# A minibinder against a leucine-rich repeat domain

An aspartate sits on a strand of this target, its negative charge flanked in sequence by a leucine and a cysteine. The target is a leucine-rich repeat domain-containing protein from Haliscomenobacter sp., and its partner is a helical minibinder of 92 residues. Every complex here is a computer model, and every outcome is a prediction drawn from those models rather than a measurement.

Target sequence: MSKEALKRIKENKKSKAKELDLSDCGLNELPKELEELVWLTELDCSNNLIRDLDPIAKLSNLTSLDCTQQSN

Starting binder: NEEADKQFKNAVDMRTQAFTLIGKNKFKKKLSEKEFEKIKKSFLKDIQVIVKKYIGKDMSKGSEAYKNFKKDFSKAVKKFKKKLEKQAEKNQ

Co-folded model of the target and the binder:
């Protein structure tokens, strides 16, 4: 479980920044809290071990996603 | 190299699945399954063109090729979203 990723999500909730960087956070799944960030247009979740992208399904404004180097 | 090409294709597949999921979730009550699949097929064709354009190139973060790939992919996503929106408007 990545405390750093949850910290960055919490900070994004306050700032409402349209970009969020969760790269290299030791994630094996995207936090459910990500679903709340509906203002995001860009998400970087690269350099993690994420297999399931369901949490981004409600991020209707997203147009850019970096998910490179996900390994199965 | 062959391993880098596999990683690129996998990253494209993940991106494609993500934006397909976003589109399906947003429009599932406004589009029939057949309407969505037709527009998804158009999106997949655009992605195939992008894969062919960038396969074998340096996809490291910061490279010019990666910057251009992101731009092309975002454009395809916006086109996909626009087609979904237009079809949903017709159905209302």

That aspartate is the target's Asp66. The binder meets it with Arg15 from its first helix and Tyr66 from its third. Each candidate swaps binder residues in the reference, the best design so far, and is compared with it.

## The strand and the neighboring helix

What does A11G+F19E do? The binder's Ala11 only grazes the target's Cys67 and Thr68, while Phe19 lies across the target's Leu62, Thr63, Ser64 and Leu65. The candidate is far less likely to bind, by the model, and finds no reliable pose. A charge probably suits those leucines poorly, though glycine may also loosen the helix.

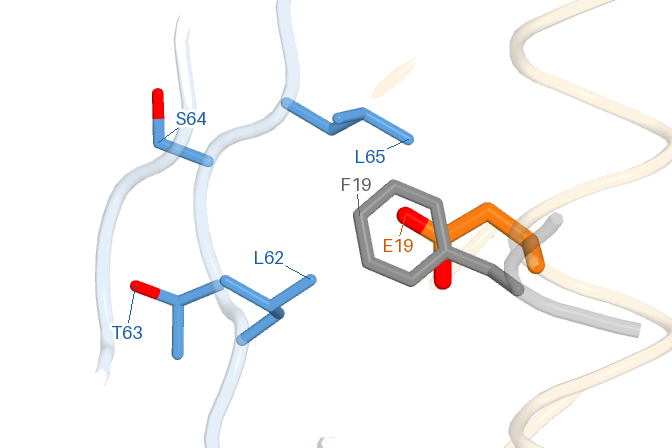
F19E beside the target's Leu62, Thr63, Ser64 and Leu65, with the old side chain gray, the new one orange and target residues blue. In every panel, a dashed line is a polar contact in that particular model; only those that persist from model to model count as bonds in the text.

How about S74I, where the binder's serine hydrogen-bonds to the backbone of the target's Thr63? The swap is predicted to be harmless, with no real gain, so the reference stays. Isoleucine rests against the target's Thr63 and Ser64, and that packing may offset the lost bond.

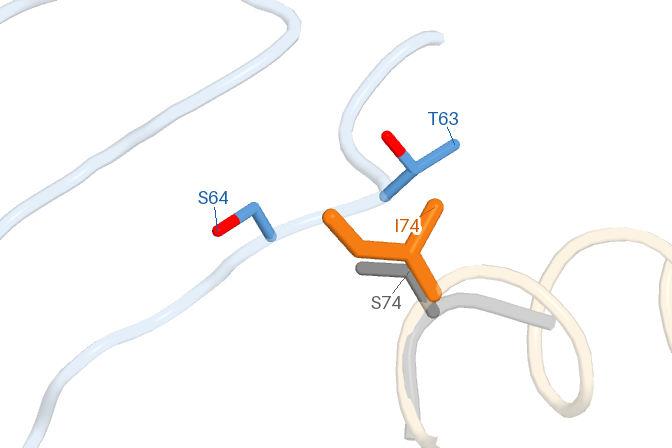
S74I beside the target's Thr63 and Ser64.

Now take I22K+S74G: what follows when Ser74 gives up that bond and Ile22, nestled against the target's Ile56, Ala57 and Leu62, becomes lysine? The calculation strongly disfavors the pair, and no trustworthy complex emerges. Since isoleucine is tolerated at 74, suspicion falls on a charge in a greasy patch, but glycine could also weaken the third helix.

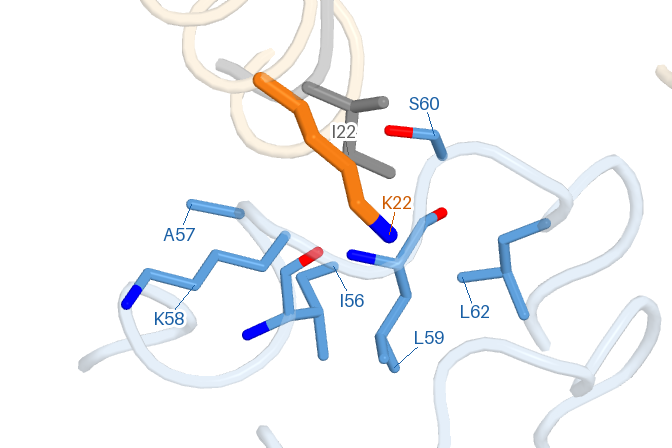
I22K, laid onto the earlier design's pose, among the target's Ile56, Ala57, Ser60 and Leu62.

What of R15F+F19H? The binder's Arg15 forms a salt bridge with the target's Asp66 and a hydrogen bond to the backbone of Leu65, and Phe19 covers the stretch from Leu62 to Leu65. This candidate comes out far behind in the prediction, with its placement uncertain. Phenylalanine cannot supply arginine's polar bonds, and histidine is smaller and more polar than the ring it replaces, so either could be responsible.

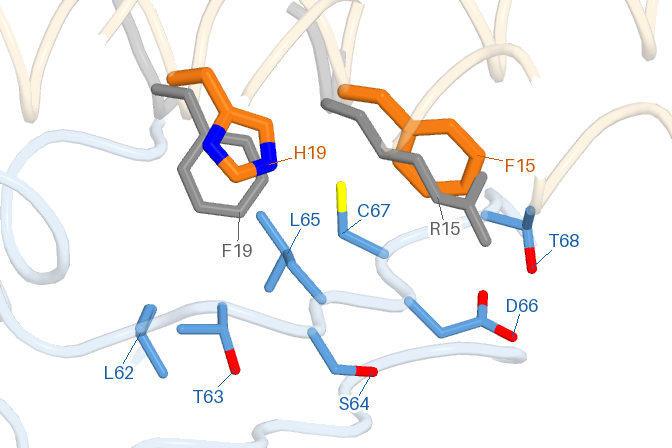
R15F+F19H along the target's Leu62 to Thr68.

Where does R15E+I22E lead, with acids replacing the arginine at the target's Asp66 and the isoleucine on its Ile56, Ala57 and Leu62? The design is predicted to bind more weakly. Glu15 bonds to the backbone of the target's Cys67 but sits near the like charge of Asp66. Glu22 bonds to the target's Ser60 and loses Ile56 and Leu62. The new hydrogen bonds apparently cannot repay the repulsion and lost packing.

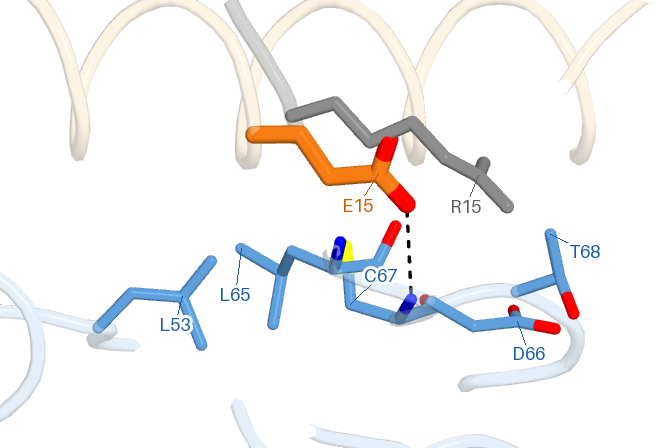
R15E near the target's Leu65, Asp66 and Cys67.

## The acidic face and the rim

Consider K61L, in a binder loop: how much rests on this lysine's salt bridge with the target's Asp44 and hydrogen bond to Ser46? The swap is predicted to be harmful. Leucine makes neither bond and merely brushes the target's Asp66. With only one residue changed, this is good evidence that the acidic face prefers a positive, hydrogen-bonding partner.

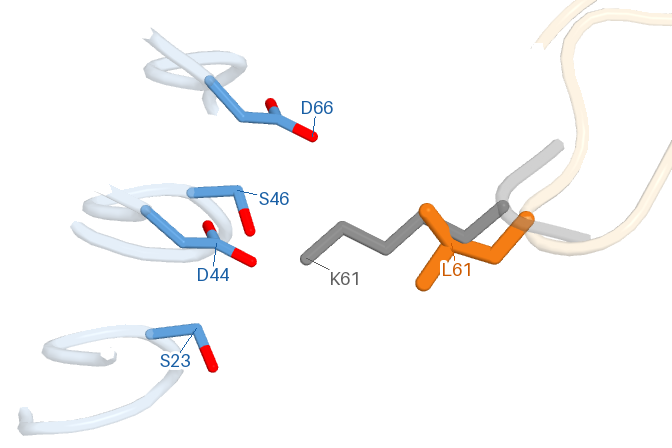
K61L near the target's Asp44, Ser46 and Asp66.

And R15Y+K70R, which replaces both the arginine paired with the target's Asp66 and a lysine that hardly reaches it? The candidate is less likely to bind, by the model. Tyr15 lies along the target's Leu65, Asp66 and Cys67, bonding to the backbone of Cys67. Arg70 gains a salt bridge with the target's Glu42 and a hydrogen bond to Ser64. These additions may be worth less than the original charge pair.

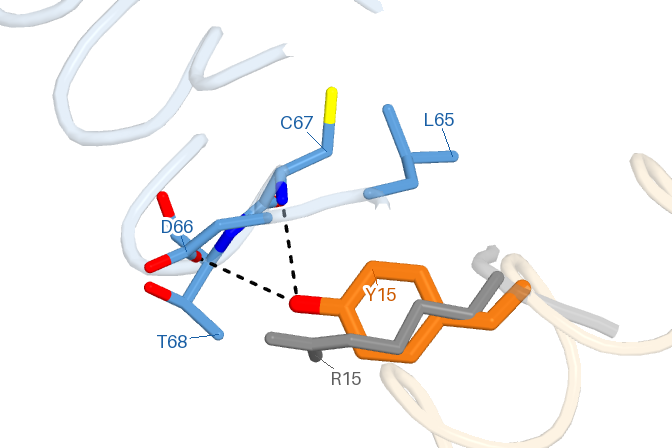
R15Y beside the target's Leu65, Asp66 and Cys67.

What happens at the rim with L21I+K26F? The binder's Leu21 touches the target's Asp54 and Ala57, and Lys26 leans on its Ser60. The prediction comes out about level, and neither swap is kept. Ile21 retains only Ala57, while Phe26 reaches the target's Lys58 as well as Ser60. The rim may be tolerant, or a loss and a gain may cancel.

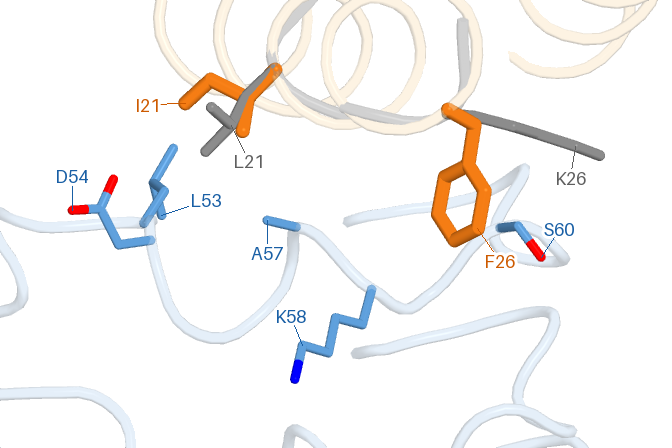
L21I+K26F near the target's Asp54, Ala57, Lys58 and Ser60.

How does K70R+K78P fare, given that Lys70 skims the target's Asp66 and Lys78 rests on its Thr63? The calculation disfavors it. Neither new residue holds a steady contact. Elsewhere, Arg15 loses its salt bridge, and Ala18 and Phe19 slip off the target's Ile56 and Leu62, respectively. Proline lacks the backbone hydrogen a helix needs, so a distorted third helix is a plausible cause.

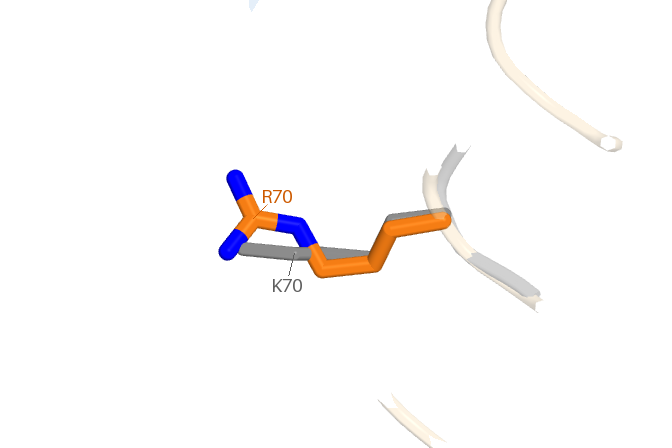
K70R, with the old binder laid onto the new pose and no target residue close enough to draw.

## Around the target's Leu53 and Ala57

What comes of A11S+M14R? The binder's Ala11 is barely in contact with the target's Cys67 and Thr68, and Met14 sits against its Leu53 and Cys67. The candidate is predicted to bind more tightly and becomes the reference. Ser11 hydrogen-bonds to the target's Thr68. Arg14 keeps methionine's contacts, reaches the target's Gln69 and bonds to the backbone of Ile50 and Cys67. Adding polar bonds while preserving packing probably helps, though the two swaps cannot be credited separately.

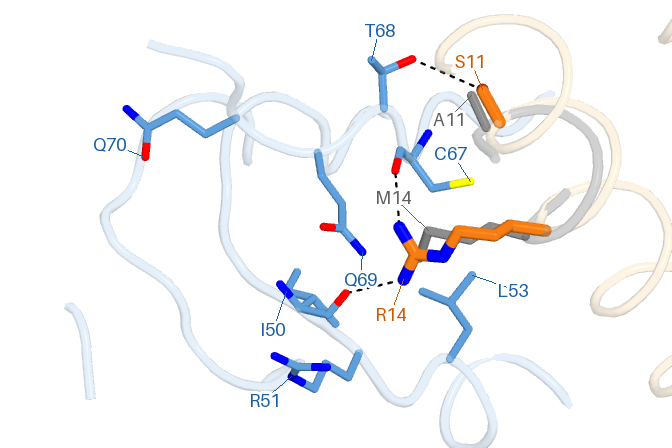
A11S+M14R among the target's Ile50, Leu53, Cys67, Thr68 and Gln69.

On this new background, what does N25I+K81S do? Asn25 now just brushes the target's Ala57, while Lys81 hydrogen-bonds to the backbone of its Ser60 and Leu62. The pair comes out behind in the prediction. Ile25 is as marginal as the asparagine, and Ser81 has no lasting contact. Serine is probably too short to reach the loop's carbonyls.

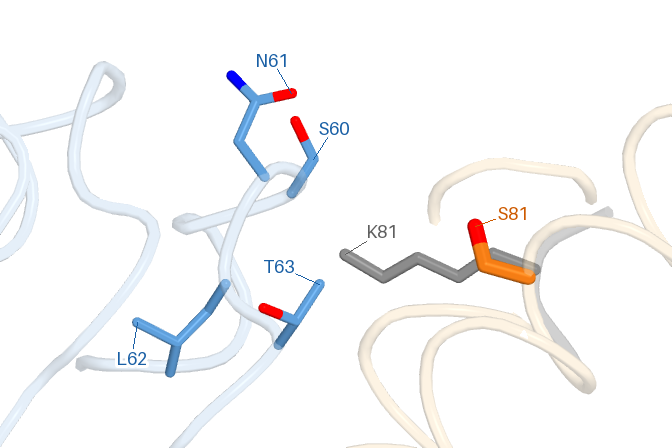
K81S near the target's Ser60, Asn61, Leu62 and Thr63.

Next, I22V+K70V: what if the isoleucine on the target's Ile56, Ala57 and Leu62 is shortened, along with the lysine that grazes its Glu42? Binding is predicted to be much weaker. Val22 trades the target's Leu62 for Ser60, and Val70 scarcely meets Ser64. Ala18 also loses the target's Ile56, and Leu21 its Asp54. The hydrophobic patch may be underfilled, and valine is a poor helix former, but neither swap is tested alone.

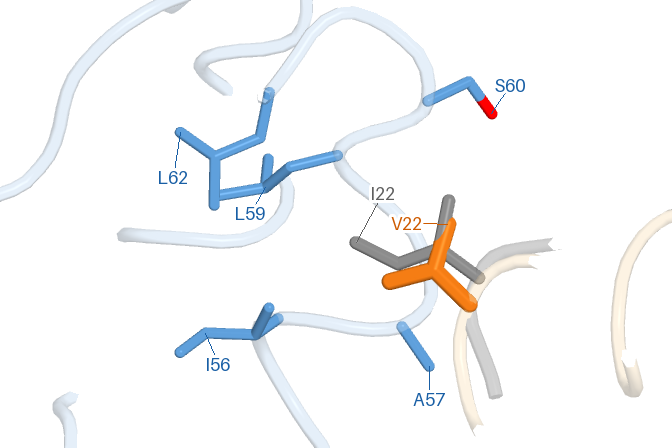
I22V among the target's Ile56, Ala57, Ser60 and Leu62.

What is the effect of A18G, which removes a methyl group lying against the target's Ile56? The calculation favors it, and it joins the reference. Gly18 makes only glancing contact with the target's Leu53, Ile56 and Leu65, but the binder's Gln17 and Leu21 now settle on Leu53, while Val77 leaves the target's Thr63. Although glycine usually costs a helix stability, here it may let the neighbors sit closer.

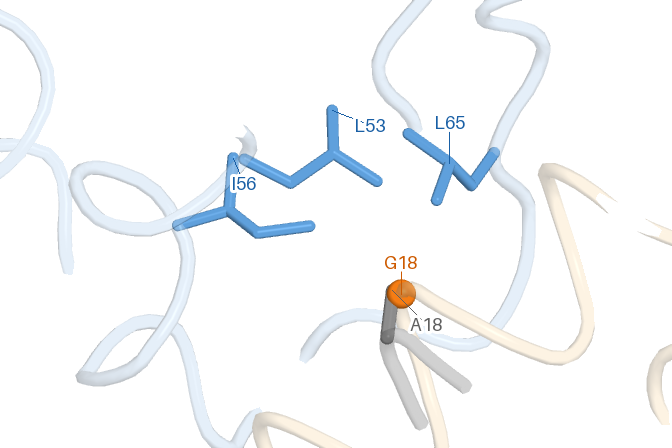
A18G facing the target's Leu53, Ile56 and Leu65.

## The hydrophobic patch and its surroundings

What should we expect from I22L+K61E? Ile22 still fits against the target's Ile56, Ala57 and Leu62, and Lys61 bonds to its Asp44 and Ser46. The pair is predicted to be very harmful, and the model cannot place the binder with confidence. Glutamate would face a like charge, which fits the earlier cost of losing this lysine. Leucine's different branching may contribute too.

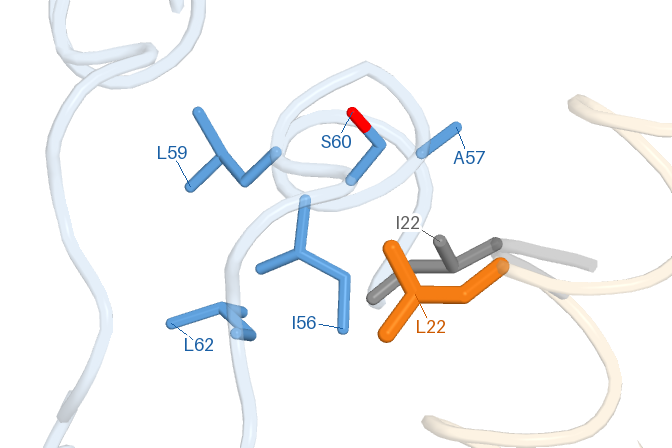
I22L among the target's Ile56, Ala57, Ser60 and Leu62.

How does Q17E+K26Q compare, when Gln17 lies on the target's Leu53 and Lys26 now hardly meets its Ser60? The candidate comes out ahead in the prediction, and both swaps are carried forward. Glu17 and Gln26 touch what their predecessors did, and Val77 regains the target's Thr63. The contacts do little to explain the gain.

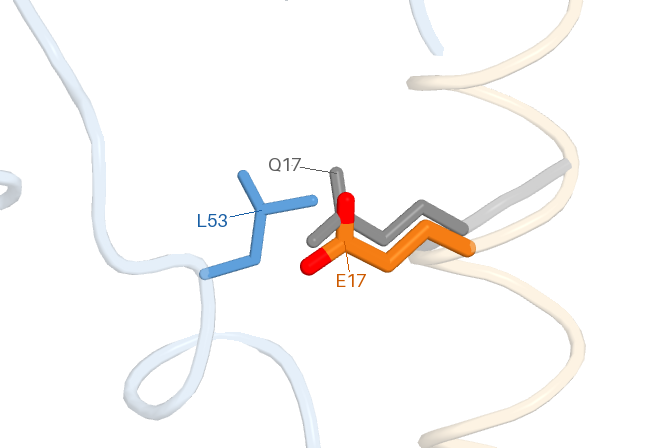
Q17E beside the target's Leu53.

What about K41A+S60Q, in the binder's second helix and a loop, where neither original residue steadily touches the target? Predicted binding is essentially unchanged, and the reference stands. The new residues also stay clear of the target, which probably explains the indifference.

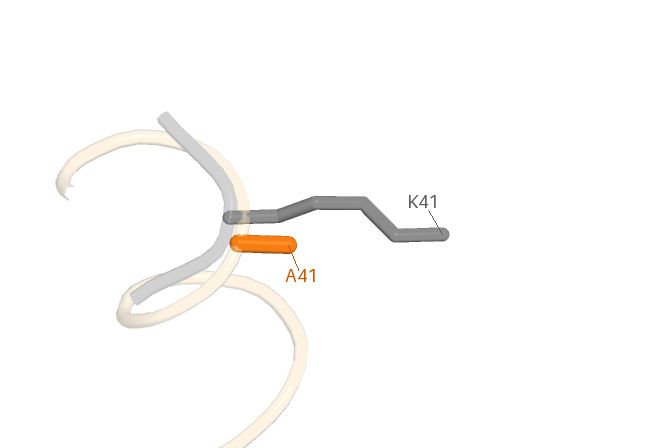
K41A, with no target residue close enough to draw.

## What the target wants

The best design carries A11S+M14R+Q17E+A18G+K26Q. It has a confidently modeled interface and is predicted to bind much more tightly than the starting binder.

Final binder: NEEADKQFKNSVDRRTEGFTLIGKNQFKKKLSEKEFEKIKKSFLKDIQVIVKKYIGKDMSKGSEAYKNFKKDFSKAVKKFKKKLEKQAEKNQ

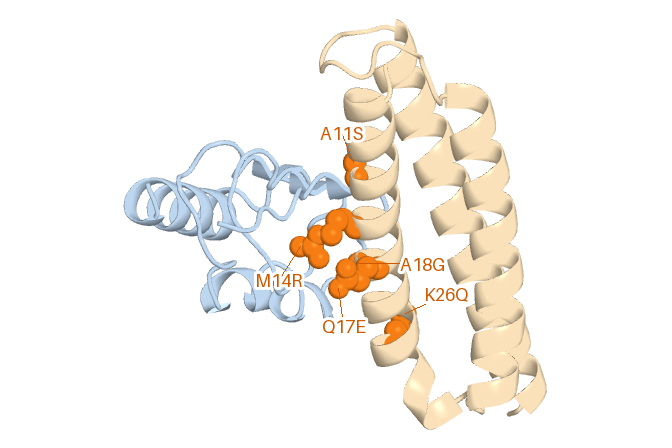
The final complex, with the target pale blue, the binder pale orange and side chains that differ from the start as orange spheres.

The predictions favor a hydrophobic center on the binder's first helix: Phe19 across the target's Leu62 to Leu65, and Ile22 against its Ile56, Ala57 and Leu62. Every candidate that changes either falls behind, though always with a second swap present. Nearby they prefer glycine to alanine at binder position 18, with Glu17 and Leu21 resting on the target's Leu53.

Around that center, they favor long, positive side chains. The binder's Arg15 pairs with the target's Asp66, and Lys61, the best-isolated case, pairs with Asp44 and Asp66. Lys70 meets the target's Glu42, and Tyr66 hydrogen-bonds to Asp66. Backbone bonds hold the edges: Arg14, introduced alongside Ser11, reaches the target's Ile50 and Arg51 in the final model, and Lys81 reaches its Ser60 and Leu62.

Binder positions 21, 26 and 74 appear to allow some variety. The calculations argue against charges in the hydrophobic center, acids facing the target's aspartates, shortening Ile22 or Lys81, and proline in the third helix.